Editing a nanobody against a Cro/Cl family transcriptional regulator, variant by variant

The target is a Cro/Cl family transcriptional regulator from Asticcacaulis, possibly one domain of it: MAYDETTPNPVDLHVGLRVRARRKSLGLSQDALAKSIGLTFQQVQKYERGANRISASMLWAIGKALDVPVVYFFSGYAEGDAQVFGEPSAEQSIGSFLTSAEGQELAASFPRIRGPRQRRKILELVKAMAEDAE
The starting nanobody, with residues numbered straight along the chain rather than by an antibody scheme: QVQLVESGGGLVQAGASLRLSCAASGSISIDENSAMGWYRQAPGKQRELVAAIILYNDETNYADSVKGRFTISRDRAKNMVYLQMNSLKPEDTAVYYCNFELVLGLILFNSWGQGTQVTVSS

Backbone model:
Amino acid sequence: MAYDETTPNPVDLHVGLRVRARRKSLGLSQDALAKSIGLTFQQVQKYERGANRISASMLWAIGKALDVPVVYFFSGYAEGDAQVFGEPSAEQSIGSFLTSAEGQELAASFPRIRGPRQRRKILELVKAMAEDAE
Amino acid sequence: QVQLVESGGGLVQAGASLRLSCAASGSISIDENSAMGWYRQAPGKQRELVAAIILYNDETNYADSVKGRFTISRDRAKNMVYLQMNSLKPEDTAVYYCNFELVLGLILFNSWGQGTQVTVSS
């Protein structure tokens, strides 16, 4: 693989765009992010444009400052082998549920039920209804 | 479950414009942890982010390659997200995918549309 220092690596370009996206979602300026992680505004700008590679330790710090897991910065990135990503899994099914309106309402409401016995009874009902549908 | 349907692709000449639409069905969380956007993938290349919009505050983010030419926007009432693509170039040829993402604590979830083809001839 030939490295071309004048052409940013596609992974670094993607990660940079993800940093920018999350920073903007939190309403933070580049300067505010830079201050929170001990960098200059110019260094953050270079990261966001993919001009500088981000070390693993720095990416971890950025993730903590932006309140996202490190995997956030790689999400959406795919290379040209679509067959590798074709099969749904149990994790993908849970993810689809949690992105649905019903899933989000349940995720927000269920922990607010303060009694563990009450939460268990609801869980048992859900399981029973799911088994009956089979 | 959020389901996404893209439309508006087609074959156009260089310099032309197209407007892509993405209809989202289902209830969508509106906070700083959710976003919609457009990705594109040309044959044999990596899928790349083109533009994103934060549903909470309408902040936008663009790849440098399209900044100034493409505009992402949305219609809150219709649950629609649009990508206005101006001054199209042959290198913009790709399948364009609509995306919805949600950050839920330490978990990141995505929903993807099936894609719409955009072809720009010289």
Nothing here was measured in a lab: the structures and the effects on binding are all computational predictions.

With I54->S + L106->N, the predicted affinity of the binder for the target rises, and by a lot. Position 54 is in CDR2, where the old isoleucine sits against the target's S25, and the new serine sits there too. Position 106, in CDR3, only grazes the target's P69 with either residue. The bigger change is next door: the binder's N57 now hydrogen-bonds to the backbone of the target's K24 and S25, while the binder's E32 loses a backbone hydrogen bond to S25. My inference is that a smaller side chain at 54 suits this spot, but the two edits arrive together, so neither can take the credit. This pair becomes the running best.

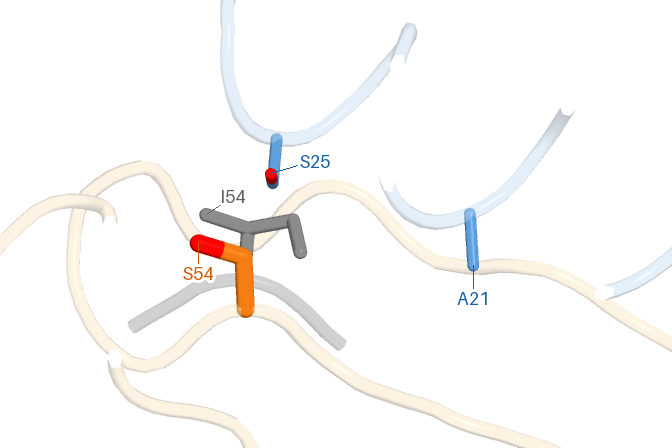
Close-up of I54->S, with the old side chain in gray, the new one in orange and the target's A21 and S25 in blue. Here and below, any dashes link polar atoms that lie close in one sampled model; the text goes by what most predictions agree on, which may be fewer bonds.

From what the model says, N61->S + L108->I likely enhances binding, a plain gain over the running best. In CDR2, N61 hydrogen-bonds to the target's R20 and to the backbone of L17. Serine gives up both bonds and keeps only the contact with R20 and A21. In CDR3, L108 rests on the target's Y72, and isoleucine touches P69 as well. The binder's D64 also forms a salt bridge with the target's R49, though Y62 loses its backbone hydrogen bond to R20. The extra nonpolar contact at P69 may outweigh the lost hydrogen bonds, but that is a guess about a joint result. Both edits are carried forward.

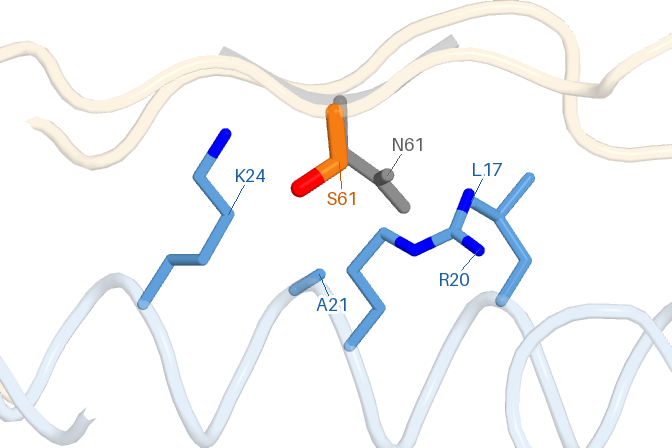
Close-up of N61->S, with the target's L17, R20, A21 and K24 drawn.

If the binder undergoes N33->D + S111->H, its complex with the target will, by prediction, form far less readily than the running best. N33, in CDR1, hydrogen-bonds to the target's R22. S111, near the end of CDR3, has no lasting contact with the target. The model can't place the variant reliably, so there are no new contacts to read. On charge alone, an aspartate might be expected to pair well with R22, so the contacts don't explain the drop. The running best keeps N33 and S111.

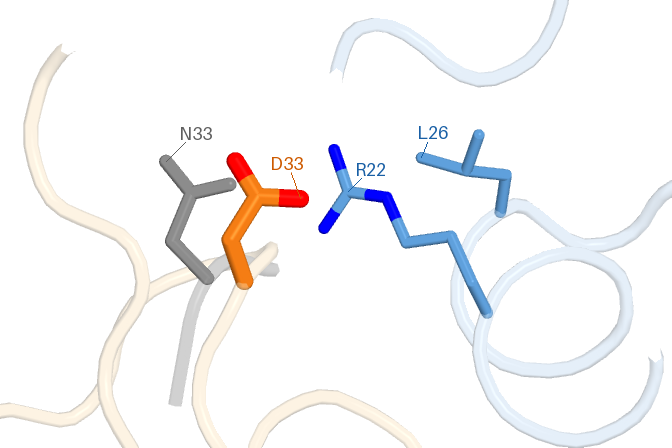
Close-up of N33->D, with the variant laid onto the earlier design's pose and the target's R22 and L26 drawn.

In silico, I108->T + F109->I should lower affinity for the target, again by a lot. Both residues are in CDR3. I108 touches the target's P69 and Y72; threonine lets go of P69 and meets S75 instead. F109 lies against G95, L98 and T99, and isoleucine loses the L98 contact. Elsewhere, the binder's S29 loses a hydrogen bond to the target's Q104. Both replacements offer less nonpolar surface, which plausibly weakens this patch, though the shares can't be split. The running best is unchanged.

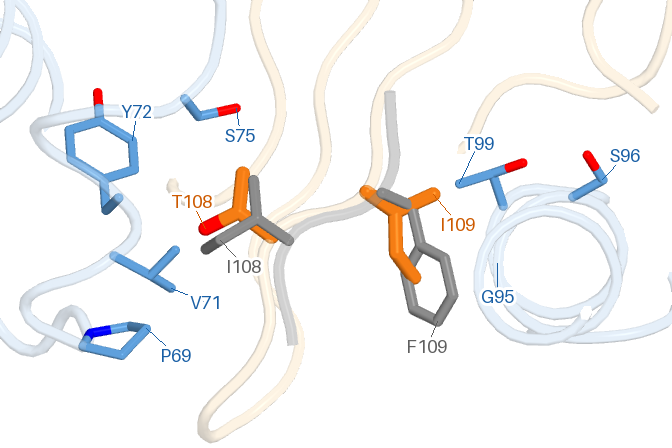
Close-up of I108->T + F109->I, with the target's P69, V71, Y72, S75, G95, S96 and T99 drawn.

With S61->D + I108->R, the predicted affinity of the binder for the target falls steeply. In the running best, S61 in CDR2 sits on the target's R20 and A21, and I108 in CDR3 covers P69 and Y72. Neither new side chain gets a placement worth trusting. A likely problem is the arginine, which brings a positive charge to a spot where a nonpolar side chain had been touching proline and tyrosine. The aspartate can't be cleared or blamed from this variant alone. Neither edit is kept.

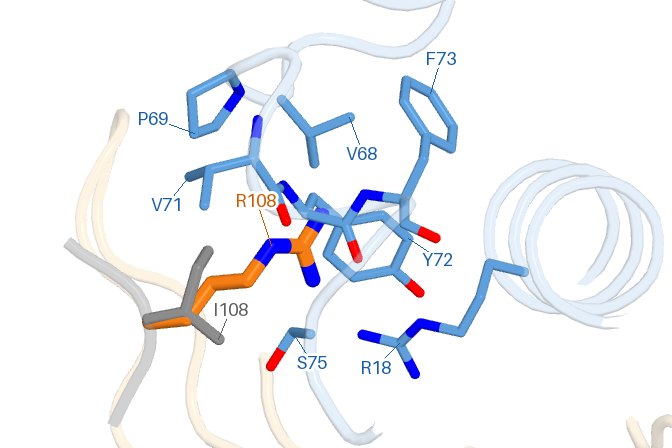
Close-up of I108->R, with the variant laid onto the earlier design's pose and the target's R18, V68, P69, V71, Y72, F73 and S75 drawn.

From what the model says, E32->K + L102->R likely enhances binding, a plain improvement on the running best. Oddly, the listed contacts hardly move. At 32, in CDR1, the residue's backbone hydrogen-bonds to the target's R22 and its side chain rests on L26, both before and after. At 102, in CDR3, leucine and arginine each touch T99. The one recorded loss is the binder's F100 coming off T99. So the contacts don't explain the gain, and a lysine near R22 isn't an obvious choice on charge grounds. Both edits join the running best.

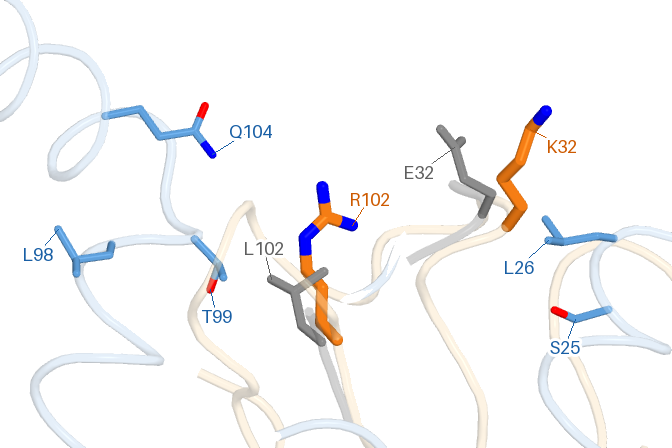
Close-up of E32->K + L102->R, with the target's S25, L26, L98, T99 and Q104 drawn.

If the binder undergoes K32->L + E101->S, its complex with the target will, by prediction, form far less readily. K32 is the CDR1 lysine just described, next to the target's R22 and L26. E101, in CDR3, makes a salt bridge with the target's R18. The model finds no dependable placement for the variant. Serine has no charge to offer R18, so losing that salt bridge is a reasonable suspect, but the leucine at 32 changes at the same time. The running best keeps K32 and E101.

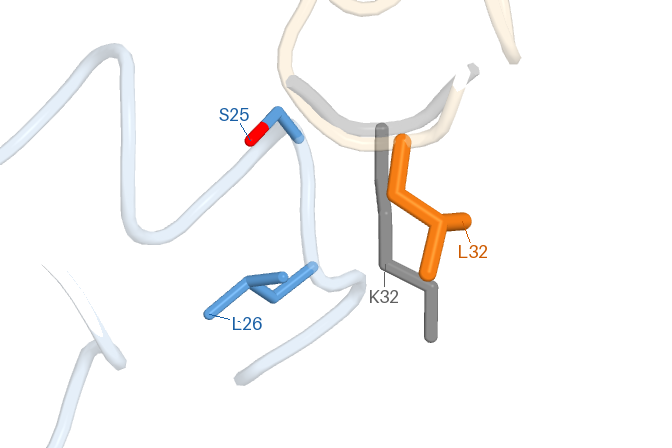
Close-up of K32->L, with the variant laid onto the earlier design's pose and the target's S25 and L26 drawn.

In silico, E101->P + F109->E should lower affinity for the target by a wide margin. Both positions are in CDR3: E101 pairs with the target's R18, and F109 lies on G95, L98 and T99. Again the modelled pose can't be relied on. The pair removes a negative charge that faces an arginine and puts one where an aromatic ring had been touching a leucine, and either change could plausibly hurt. The running best stands.

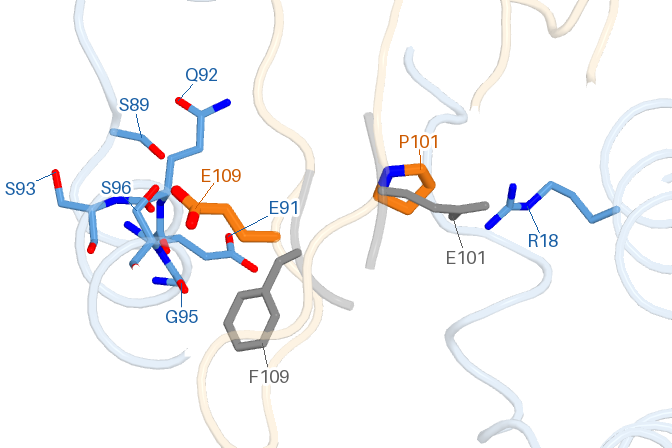
Close-up of E101->P + F109->E, with the variant laid onto the earlier design's pose and the target's R18, S89, E91, Q92, S93, G95 and S96 drawn.

With S61->L + I108->F, the predicted affinity of the binder for the target falls a long way. Leucine at 61 still touches the target's R20 and A21. I108, which in the running best now reaches P69, V71, Y72 and S75, gives way to a phenylalanine that meets only Y72 and S75. The binder's Y39 gains a hydrogen bond to R18, and N57 drops its packing against S25. Phenylalanine is nonpolar too, so its larger size may be what fits badly, though the leucine could share the blame. Neither edit is adopted.

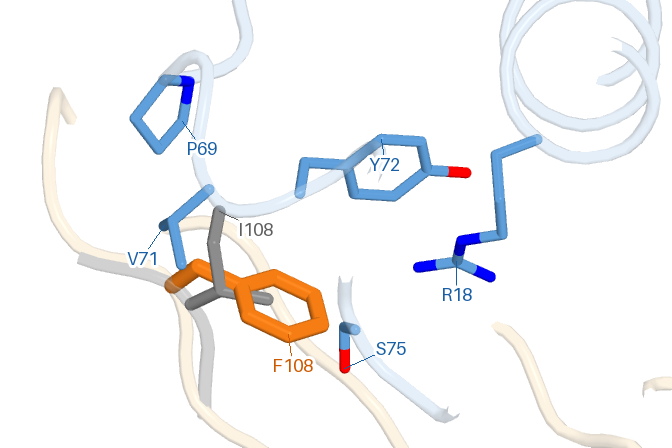
Close-up of I108->F, with the target's R18, P69, V71, Y72 and S75 drawn.

From what the model says, N33->R + N57->A likely diminishes binding, a plain loss against the running best. Arginine at 33 swaps the hydrogen bond to the target's R22 for a salt bridge with D67, but it also sits near R22 with the same charge. In CDR2, N57 holds the backbone of K24 and S25 with hydrogen bonds, and alanine holds nothing. The binder's E59 loses its salt bridge with K24 as well. Alanine can't make those side-chain hydrogen bonds, which probably matters, but the arginine is in the mix too. N33 and N57 stay.

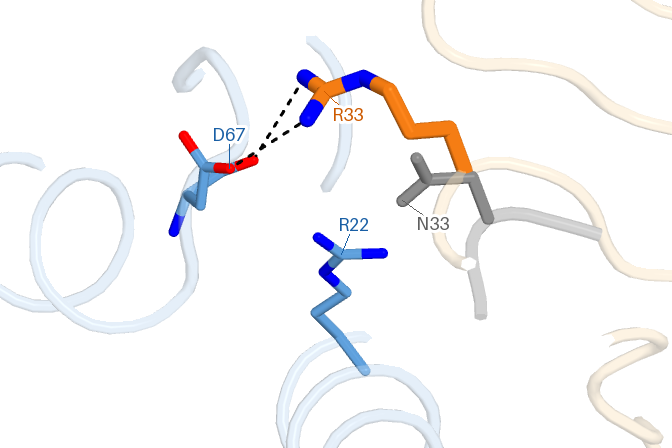
Close-up of N33->R, with the target's R22 and D67 drawn.

If the binder undergoes S54->A + Y56->L, its complex with the target will, by prediction, form about as readily as before. Both positions are in CDR2. Alanine at 54 touches the target's S25 just as serine does. Y56 has only a marginal contact with S25, and leucine has no lasting one. With so little contact changing, a flat result seems reasonable. The running best keeps S54 and Y56.

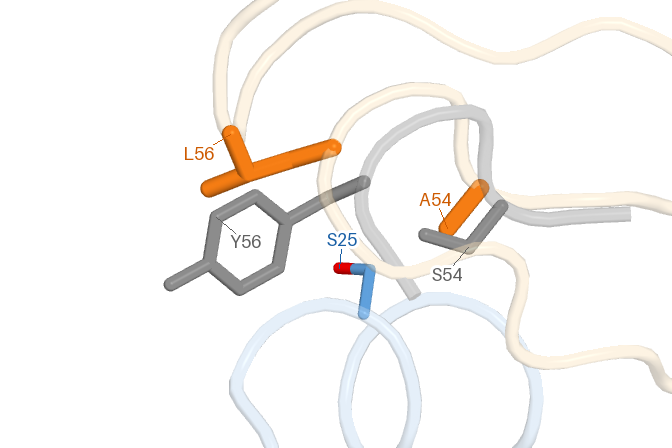
Close-up of S54->A + Y56->L, with the target's S25 drawn.

In silico, S54->F + E101->D should lower affinity for the target substantially. Phenylalanine at 54 touches A21 as well as S25, and aspartate at 101 keeps the salt bridge with R18. On those two lines alone it looks harmless. But the binder's N57 loses its hydrogen bond to K24's backbone and its packing on S25, and E59 loses its salt bridge with K24. A bulky ring at 54 may be disturbing those neighbors, although the shorter acid at 101 can't be ruled out. Neither edit goes forward.

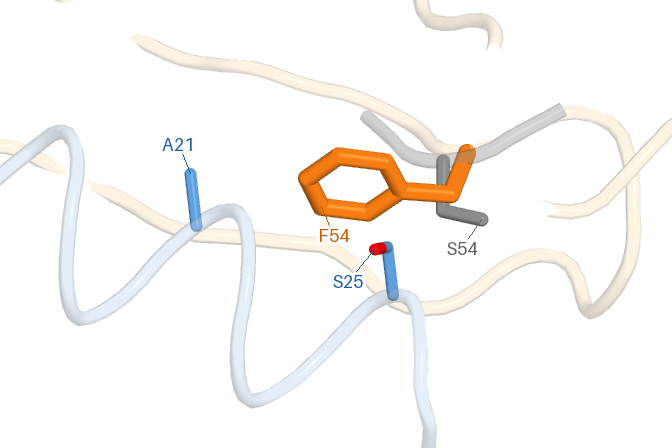
Close-up of S54->F, with the target's A21 and S25 drawn.

With L104->T + N106->W, the predicted affinity of the binder for the target stays roughly where it was. Both are CDR3 positions at the edge of things. L104 grazes the target's L98, and threonine grazes T99. N106 lightly touches P69 and V71, and tryptophan lightly touches P69. Even a large aromatic side chain finds no firm hold at 106, so the small effect fits. The running best is left alone.

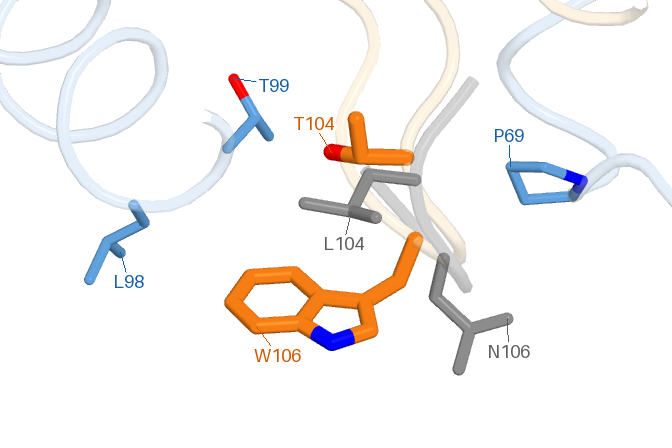
Close-up of N106->W + L104->T, with the target's P69, L98 and T99 drawn.

From what the model says, N106->S + I108->Q likely diminishes binding, a plain step down from the running best. Serine at 106 still just brushes P69. Glutamine at 108 keeps Y72 and S75 but loses P69 and V71. Two framework contacts also go: the binder's Q41 to the backbone of the target's G80, and Q46 to P10. A polar side chain is probably a poor match for proline and valine, with the caveat that 106 changes too. I108 and N106 remain.

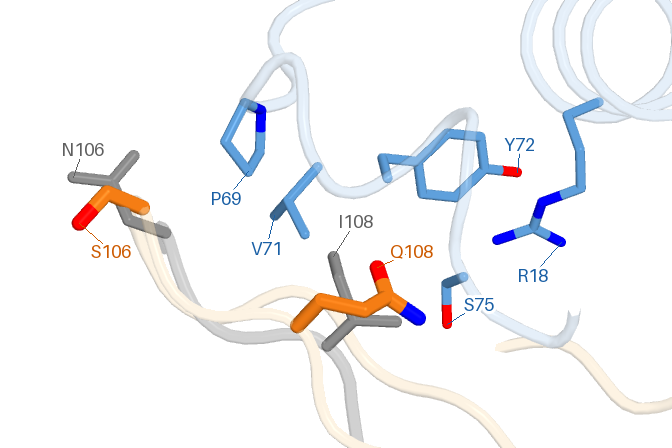
Close-up of I108->Q + N106->S, with the target's R18, P69, V71, Y72 and S75 drawn.

If the binder undergoes S61->N + I108->E, its complex with the target will, by prediction, form far less readily. This one looks good on paper. Asparagine at 61 regains its hydrogen bonds to R20 and the backbone of L17, and glutamate at 108 forms a salt bridge with R18 and a hydrogen bond to S75. Against that, 108 loses P69 and V71, and the binder's E59 loses its salt bridge with K24. Putting a charge where a nonpolar side chain met proline and valine may cost more than the new polar contacts return. The running best doesn't change.

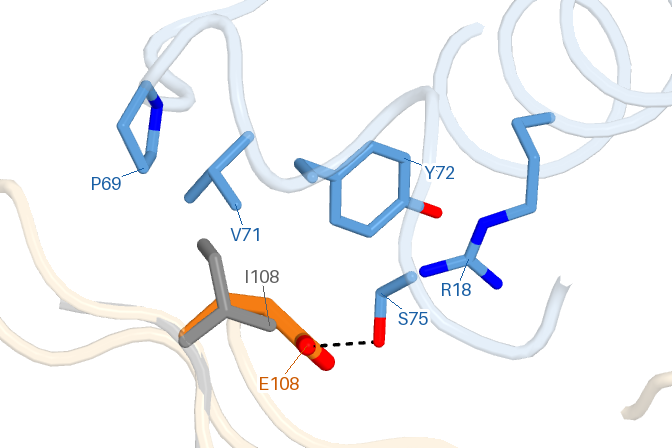
Close-up of I108->E, with the target's R18, P69, V71, Y72 and S75 drawn.

So the overall best is the start plus I54->S, L106->N, N61->S, L108->I, E32->K and L102->R, with a predicted affinity far above the starting design's: QVQLVESGGGLVQAGASLRLSCAASGSISIDKNSAMGWYRQAPGKQRELVAAISLYNDETSYADSVKGRFTISRDRAKNMVYLQMNSLKPEDTAVYYCNFERVLGNIIFNSWGQGTQVTVSS

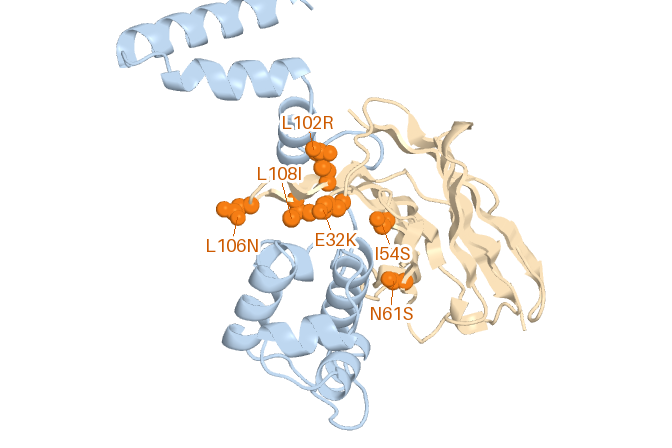
The whole final complex, with the target in pale blue, the binder in pale orange and the side chains that differ from the start as orange spheres.

What does this target want from a binder? At 108, the predictions favor isoleucine, a mid-sized nonpolar side chain against P69, V71, Y72 and S75. Threonine, arginine, phenylalanine, glutamine and glutamate all do worse there, though always alongside a second edit. Next to it, F109 looks worth keeping against G95, L98 and T99, since isoleucine and glutamate both appear in losing pairs.

At 101, keep the glutamate facing R18. Serine, proline and even aspartate, which holds the salt bridge, all come with large predicted losses, again in company.

In CDR2, keep 54 small: serine and alanine look equivalent, while phenylalanine sits in a losing pair. N57 is best left as the asparagine that holds the backbone of K24 and S25. Serine is the favored residue at 61, but every test there is tangled up with 108. In CDR1, N33 beside R22 is the safer choice over aspartate or arginine, and lysine at 32 is favored for reasons the contacts don't show.

Positions 104 and 106 matter less, and 56 seems tolerant too. The broader caution is that a new salt bridge or hydrogen bond isn't a gain in itself: the predictions disfavor buying one at the cost of the nonpolar contacts around 108.